# Antibody substitutions against the UPF0235 protein LCM4573_19250

The target is LCM4573_19250, a UPF0235 protein from Pseudomonadota. The binder, an antibody Fv, meets a charge-rich site built from helices, strands and loops. Every structure and every effect on binding described here comes from computation, with no experiment behind it.

Target sequence: MSRPYSRQSDHVRLSIRLTPNARRDGFDEIEIGADGEAYLKARVTEVPEGGKANKALIVLLAGKLKRPKSSISILSGETARKKILRIDGDPEEIMERLEAALRG

Starting antibody: VH: QVQLQQSDAELVKPGASVKISCKASGYNFLNYSLHWVKQKPEQGLEWIGYIAAYDGLTKYNEKFKGKATLTADKSSSTAYMQLNSLTSEDSAVYFCKMRPLHYWGQGTTLTVSS VL: DIVMTQSQKFMSTSLGNRVSVTCKASQNIENAVAWFQQKPGQSPKTLIYSASNRQSGVPDRFTGSGSGTDFTLTINNVQSEDLAEYFCQQDYRSALTFGGGTKLEIK

Backbone model:
Amino acid sequence: MSRPYSRQSDHVRLSIRLTPNARRDGFDEIEIGADGEAYLKARVTEVPEGGKANKALIVLLAGKLKRPKSSISILSGETARKKILRIDGDPEEIMERLEAALRG
Amino acid sequence: QVQLQQSDAELVKPGASVKISCKASGYNFLNYSLHWVKQKPEQGLEWIGYIAAYDGLTKYNEKFKGKATLTADKSSSTAYMQLNSLTSEDSAVYFCKMRPLHYWGQGTTLTVSS
Amino acid sequence: DIVMTQSQKFMSTSLGNRVSVTCKASQNIENAVAWFQQKPGQSPKTLIYSASNRQSGVPDRFTGSGSGTDFTLTINNVQSEDLAEYFCQQDYRSALTFGGGTKLEIK
């Protein structure tokens, strides 16, 4: 099954489809796009303007992974709903935490 | 620049415990795991375990469960390894190292003798 | 789990020569290998990561190659300060495993 994340030598890349203005923060299912790429669907209550939804996404992800916000950054799609995030650290540790968060 | 500074060599008696420290600087201590490795001259290098500094998550080599306990102090950017119930088989040089950034501490020699 | 094998325990060479140290992984680890040098009485020093990337400050006479299961550290124009033991390490799993080491002697 295609996963929304990929291992790099010193980080993990995570593909997100972000929905702002939601009722609750949280993760949804993995979506396979028309391009065949997997995205983790995420919802935040924050508005998209001024980078607020992006900051809320980082907070949500940091909480779910039990990792510091400072390890998470946006690589691409800063103004788009489809984003690629960088998660610094031990790639295997991060992937295990992602799998745990996806089951929960 | 990344630096991992380990505590001084230890000479201890069998049955005792020892706590070896590894102080990190030059990187964000909370973003990365700190690994511990044992080296004996004829037995090579053995991975002991790691600690994720942010939430304290540990993983251990099964061989070292019960022998080693890993902790970290976020405020001082220092990782610790306690070794319990020491025997002559625990005499070795112990290293801390980062992953994935591949920096090594200078090593701490532990000698267990009666 | 992942066994790293350095089949040559000991190698001897002369100044200026080219020497290759080999390492075999028990499973496909992509490019996830690091090489480190340990001189007598000193701590390890990382030379190569991700199979072929040189760590900052490492002379370019050290090169790494390979992928999958077979990896090579090559030292060109061997210098007297290269007297050391050389280890490979898999970096694919967080449960790190190491090759047994290859001691390089310089005649």

Numbering runs sequentially along each chain. H: and L: mark the antibody's heavy and light chains, and unprefixed residues belong to the target. Each candidate is compared with the reference, the best design so far.

## H:alanine 52 to tyrosine, H:tyrosine 54 to leucine

What happens when an aromatic ring changes position within CDR-H2? The result is a large predicted loss. In the reference, H:Ala52 grazes Glu93 and Arg97, while H:Tyr54 lies against Lys66, Arg67 and Pro68. The candidate cannot be placed reliably, so crowding at 52 and lost packing at 54 remain guesses.

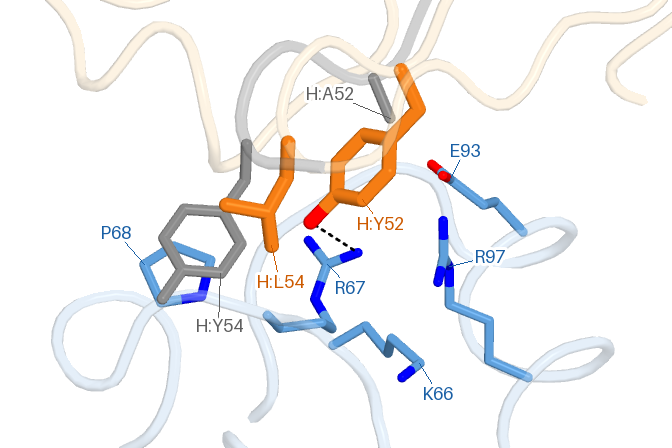
H:Ala52 to tyrosine and H:Tyr54 to leucine near Lys66, Arg67, Pro68, Glu93 and Arg97, with old side chains gray, new ones orange and target residues blue. Only one of the repeated predictions is pictured each time, with dashes for its possible hydrogen bonds; the text follows the consensus of the predictions, so the two can differ.

## H:leucine 101 to lysine, L:aspartate 91 to asparagine

How do more positive CDR3 loops fare? Predicted binding is improved, and this candidate becomes the reference. H:Leu101 only brushes Asp10, whereas lysine forms a salt bridge with it. L:Asn91 keeps the backbone hydrogen bond to Arg7. Both substitutions plausibly suit the nearby acids. Elsewhere, H:Tyr50 gains contact with Glu93, while hydrogen bonds to Ser70 and the H:Arg99 bridge to Asp90 disappear.

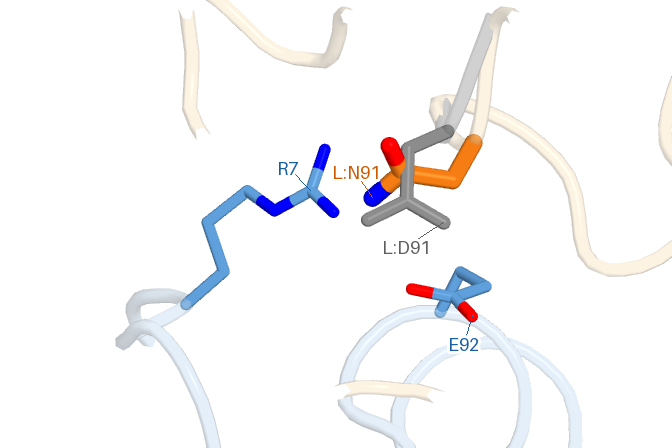
L:Asp91 to asparagine near Arg7 and Glu92, with the old binder overlaid on the new pose.

## H:leucine 30 to glutamate, H:tyrosine 54 to lysine

What do new charges in CDR-H1 and CDR-H2 bring? The candidate comes out far behind in the prediction. Either residue at H:30 merely skims Pro68. H:Lys54 still meets Arg67 and Pro68 but loses Lys66. A positive charge probably suits this basic loop poorly, though the glutamate may contribute.

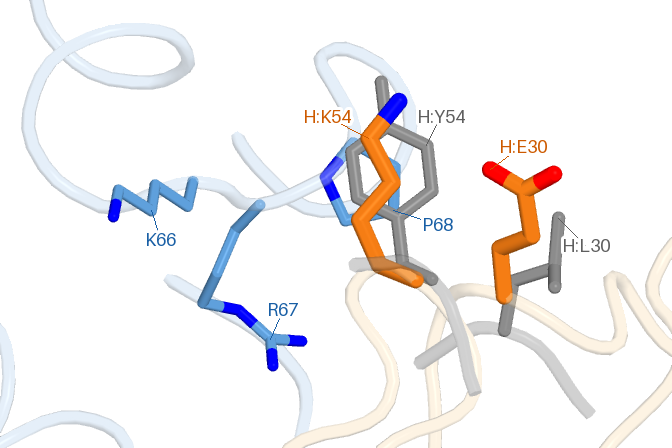
H:Leu30 to glutamate and H:Tyr54 to lysine beside Lys66, Arg67 and Pro68.

## H:serine 33 to tyrosine, H:alanine 52 to glycine

What if CDR-H1 gains bulk while CDR-H2 sheds it? The pair is predicted to be very damaging. H:Tyr33 contacts Asp90, Glu93 and Arg97 but gives up serine's hydrogen bond to Glu93, and H:Gly52 makes no lasting contact. H:Asp55 and H:Leu57 lose their packing against Lys66 and Arg97, respectively, suggesting that CDR-H2 sits less snugly.

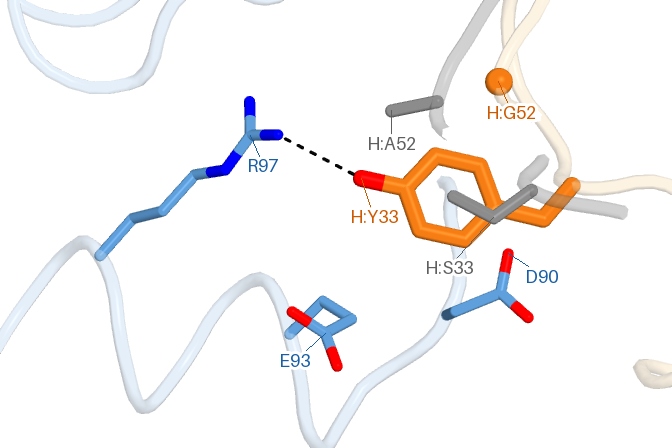
H:Ser33 to tyrosine and H:Ala52 to glycine near Asp90, Glu93 and Arg97.

## H:tyrosine 54 to tryptophan, H:aspartate 55 to tryptophan

How do neighbouring tryptophans behave in CDR-H2? Predicted binding is sharply reduced, and no dependable pose emerges. Tryptophan cannot reproduce the salt bridge from H:Asp55 to Arg97, and two large rings may not fit beside Lys66, Arg67 and Pro68.

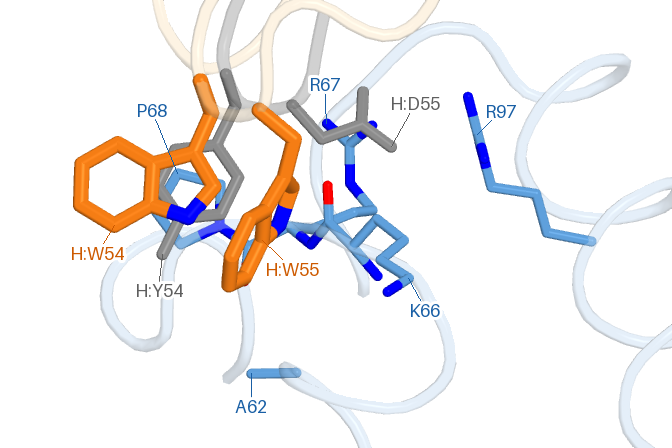
H:Tyr54 and H:Asp55 to tryptophan near Lys66, Arg67, Pro68 and Arg97.

## H:tyrosine 32 to asparagine, H:serine 33 to asparagine

What follows from two amides in CDR-H1? The candidate comes out behind in the prediction. H:Asn33 preserves the hydrogen bond to Glu93, but H:Asn32 hardly reaches Gly89, which the tyrosine covers. Lost ring packing is a plausible cause, although light-chain bonds to Arg7 and Glu96 also go.

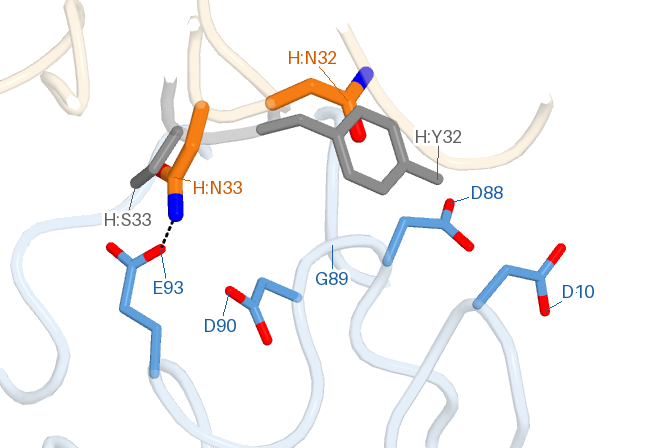
H:Tyr32 and H:Ser33 to asparagine near Asp88, Gly89, Asp90 and Glu93.

## H:serine 33 to aspartate, L:serine 94 to leucine

What comes of replacing serines in CDR-H1 and CDR-L3? The prediction is a large loss, with no trustworthy model of the complex. In the reference, H:Ser33 hydrogen-bonds to Glu93 and L:Ser94 to Glu96. Aspartate would likely repel Glu93, and leucine may be too bulky and greasy for its acidic surroundings.

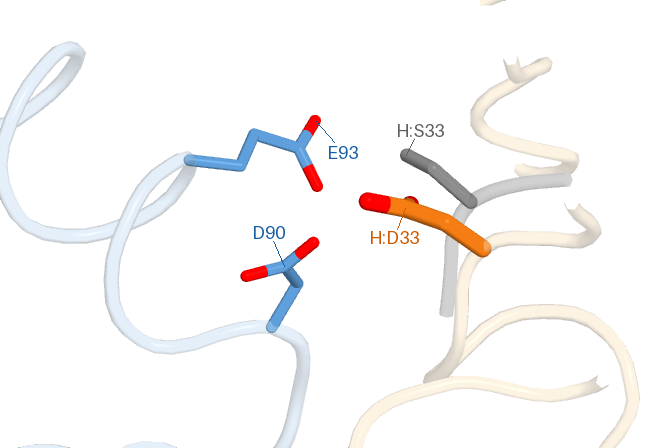
H:Ser33 to aspartate near Asp90 and Glu93.

## H:asparagine 31 to glycine, L:serine 94 to tyrosine

How does trimming CDR-H1 combine with enlarging CDR-L3? Together they are predicted to destabilize the complex. H:Gly31 retains the backbone bond to Arg67 but loses contact with Ser71. L:Tyr94 trades hydrogen bonds to Glu96 for bonds to Asp90 and the Glu93 backbone. The new contacts apparently fail to compensate, but neither substitution can be blamed alone.

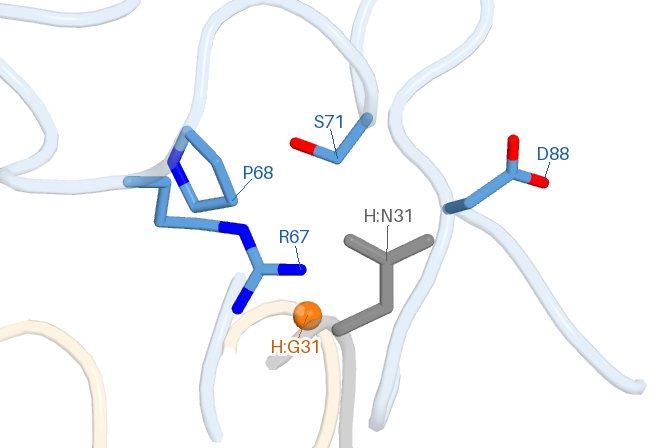
H:Asn31 to glycine near Arg67, Pro68, Ser71 and Asp88.

## H:proline 100 to alanine, L:alanine 32 to tyrosine

What about removing a ring from CDR-H3 and adding one to CDR-L1? This brings a predicted gain and a new reference. L:Tyr32 rests against Arg7, which alanine scarcely reaches, and aromatic rings often pair well with arginine. H:Ala100 keeps proline's contact with Asp90 but not Asp10, while H:Arg99 gains a bond to the Ser9 backbone. Either substitution could contribute.

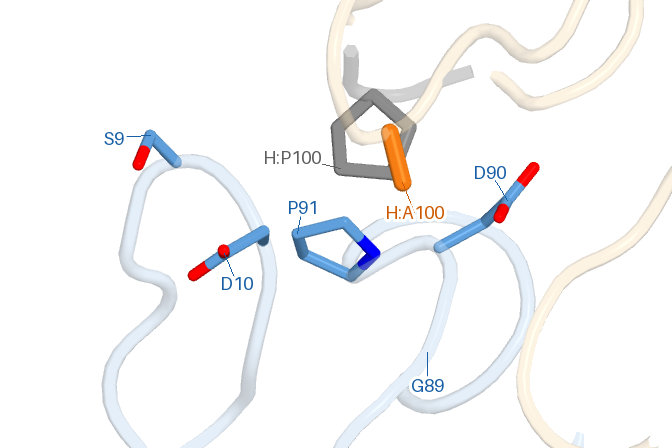
H:Pro100 to alanine near Ser9, Asp10, Gly89, Asp90 and Pro91.

## H:tyrosine 50 to aspartate, L:tyrosine 32 to lysine

What if tyrosines in CDR-H2 and CDR-L1 give way to charges? Predicted binding is greatly reduced. H:Asp50 loses the ring's contact with Glu93, and L:Lys32 leaves Arg7 and only grazes Met95. Each puts a charge where a ring meets a target residue of that same charge, so repulsion is a reasonable inference.

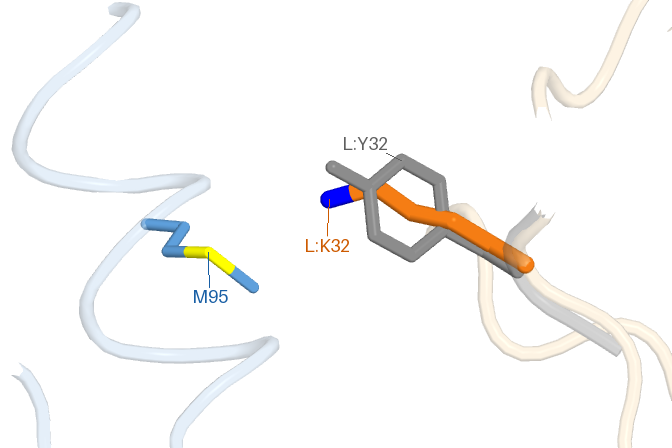
L:Tyr32 to lysine near Met95, with the old binder overlaid on the new pose.

## H:leucine 34 to methionine, L:serine 94 to threonine

What do conservative substitutions in CDR-H1 and CDR-L3 do? They are predicted to be advantageous, and the candidate becomes the reference. Neither residue at H:34 contacts the target consistently. L:Thr94 exchanges serine's bonds to Glu96 for packing against Glu92 and Glu93, and H:Asn28 regains its bond to Ser70. Threonine may add surface without the bulk of leucine or tyrosine, though methionine could help indirectly.

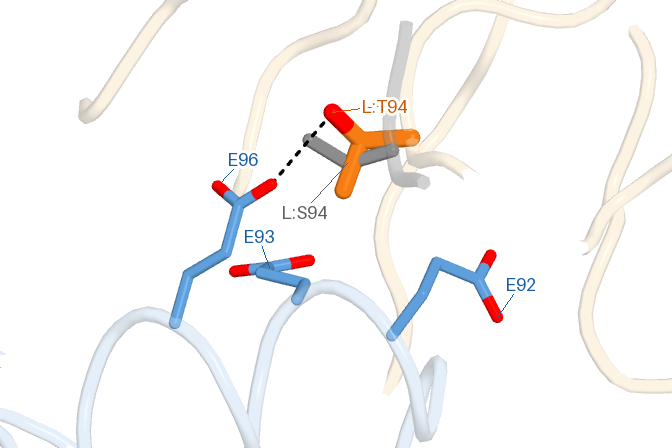
L:Ser94 to threonine beside Glu92, Glu93 and Glu96.

## H:tyrosine 32 to methionine, H:alanine 52 to glutamate

How do flexible side chains fare in CDR-H1 and CDR-H2? They are predicted to destabilize the complex severely, leaving its arrangement uncertain. Methionine may not match the flat surface that H:Tyr32 presents to Asp88 and Gly89, and H:Glu52 would bring bulk and negative charge close to Glu93.

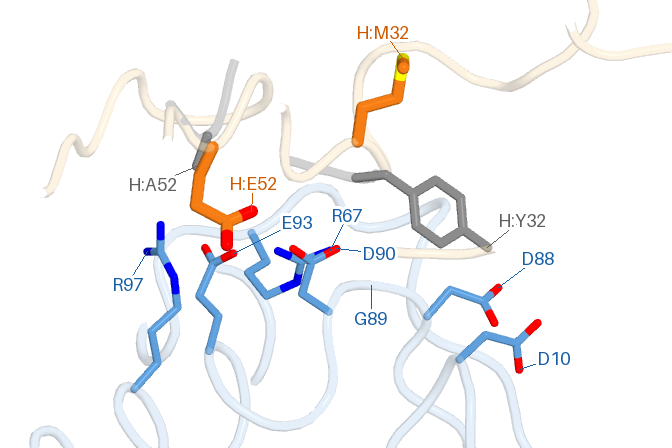
H:Tyr32 to methionine and H:Ala52 to glutamate near Asp88, Gly89, Glu93 and Arg97, with the candidate overlaid on the reference pose.

## H:asparagine 28 to tyrosine, H:tyrosine 50 to aspartate

What if CDR-H1 gains a ring as CDR-H2 loses one? The outcome is a predicted loss. H:Tyr28 only brushes Ser70, to which asparagine hydrogen-bonds. H:Asp50 again fails to engage Glu93, and as in the earlier candidate with this aspartate, H:His35 loses its bond to Asp90. The repetition suggests that an acid is unsuitable at H:50.

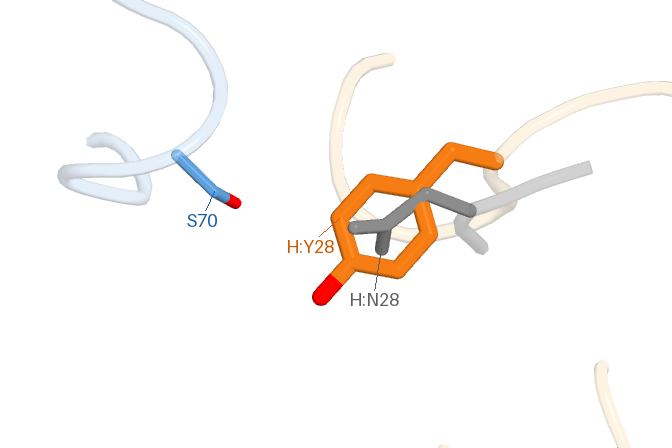
H:Asn28 to tyrosine beside Ser70.

## H:tyrosine 32 to aspartate, H:lysine 101 to proline

What happens with an acid in CDR-H1 and a proline in CDR-H3? The candidate falls far behind in the prediction and yields no credible pose. Aspartate would replace the ring beside Asp88 with a like charge, while proline cannot form lysine's salt bridge to Asp10 and may distort the loop.

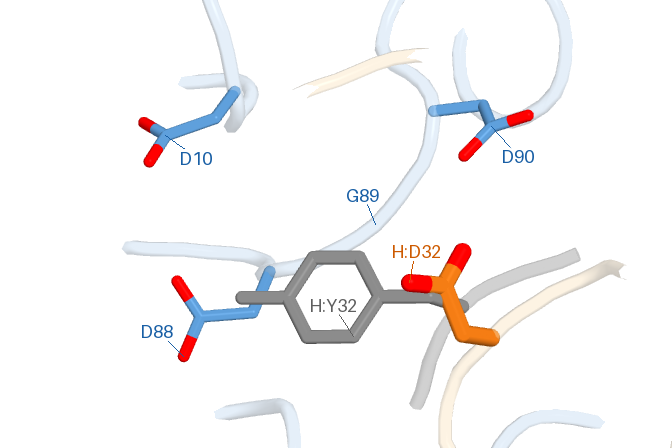
H:Tyr32 to aspartate near Asp10, Asp88, Gly89 and Asp90, with the candidate overlaid on the reference pose.

## H:lysine 101 to arginine, L:arginine 93 to phenylalanine

What if CDR-H3 gains an arginine and CDR-L3 loses one? Predicted binding is essentially unchanged, and the reference stays. H:Arg101 keeps the bridge to Asp10 but approaches the like-charged Arg86. Either residue at L:93 has only marginal contact with Glu92, which may explain why phenylalanine appears tolerated.

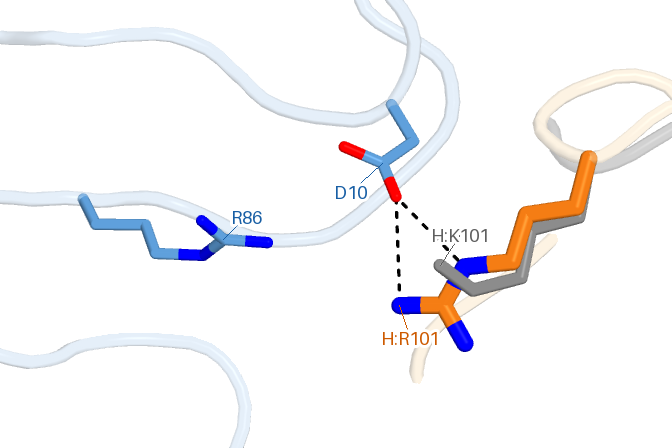
H:Lys101 to arginine near Asp10 and Arg86.

## What the target wants from a binder

The best design carries H:Met34, H:Ala100, H:Lys101, L:Tyr32, L:Asn91 and L:Thr94, and comes out far ahead of the start in the prediction.

Final antibody: VH: QVQLQQSDAELVKPGASVKISCKASGYNFLNYSMHWVKQKPEQGLEWIGYIAAYDGLTKYNEKFKGKATLTADKSSSTAYMQLNSLTSEDSAVYFCKMRAKHYWGQGTTLTVSS VL: DIVMTQSQKFMSTSLGNRVSVTCKASQNIENYVAWFQQKPGQSPKTLIYSASNRQSGVPDRFTGSGSGTDFTLTINNVQSEDLAEYFCQQNYRTALTFGGGTKLEIK

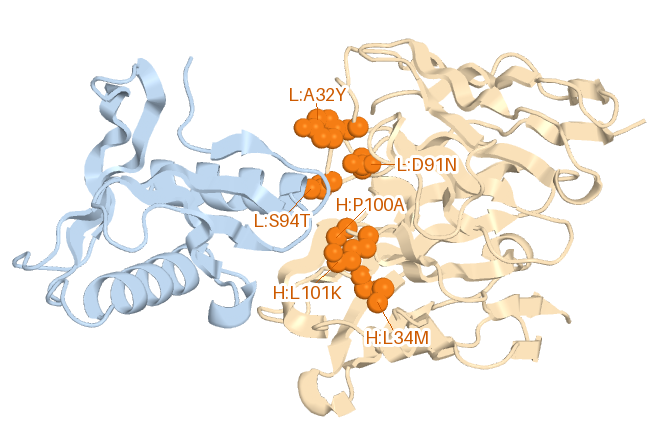
The final complex, with the target pale blue, the binder pale orange and side chains that differ from the start as orange spheres.

Because substitutions come in pairs, individual preferences are inferences. The predictions favor tyrosines at H:32 against Asp88 and Gly89, H:50 against Glu93, H:54 against Lys66 through Pro68, and L:32 against Arg7. They also favor complementary charges: lysine or arginine at H:101 for Asp10, and aspartate at H:55 for Arg97. The bridges from H:Lys59 to Glu96 and H:Arg99 to Glu92 fit this pattern but are untested.

Compact polar residues complete the modelled interface, with H:Asn28 and H:Asn31 at Ser70, H:Ser33 at Glu93, L:Asn91 at the Arg7 backbone contact, and L:Thr94 beside Glu92 and Glu93. Alanine suits H:52 and H:100. The predictions argue against acids at H:32, H:33, H:50 or H:52, lysine at H:54 or L:32, and bulky side chains at H:33, H:52 or L:94.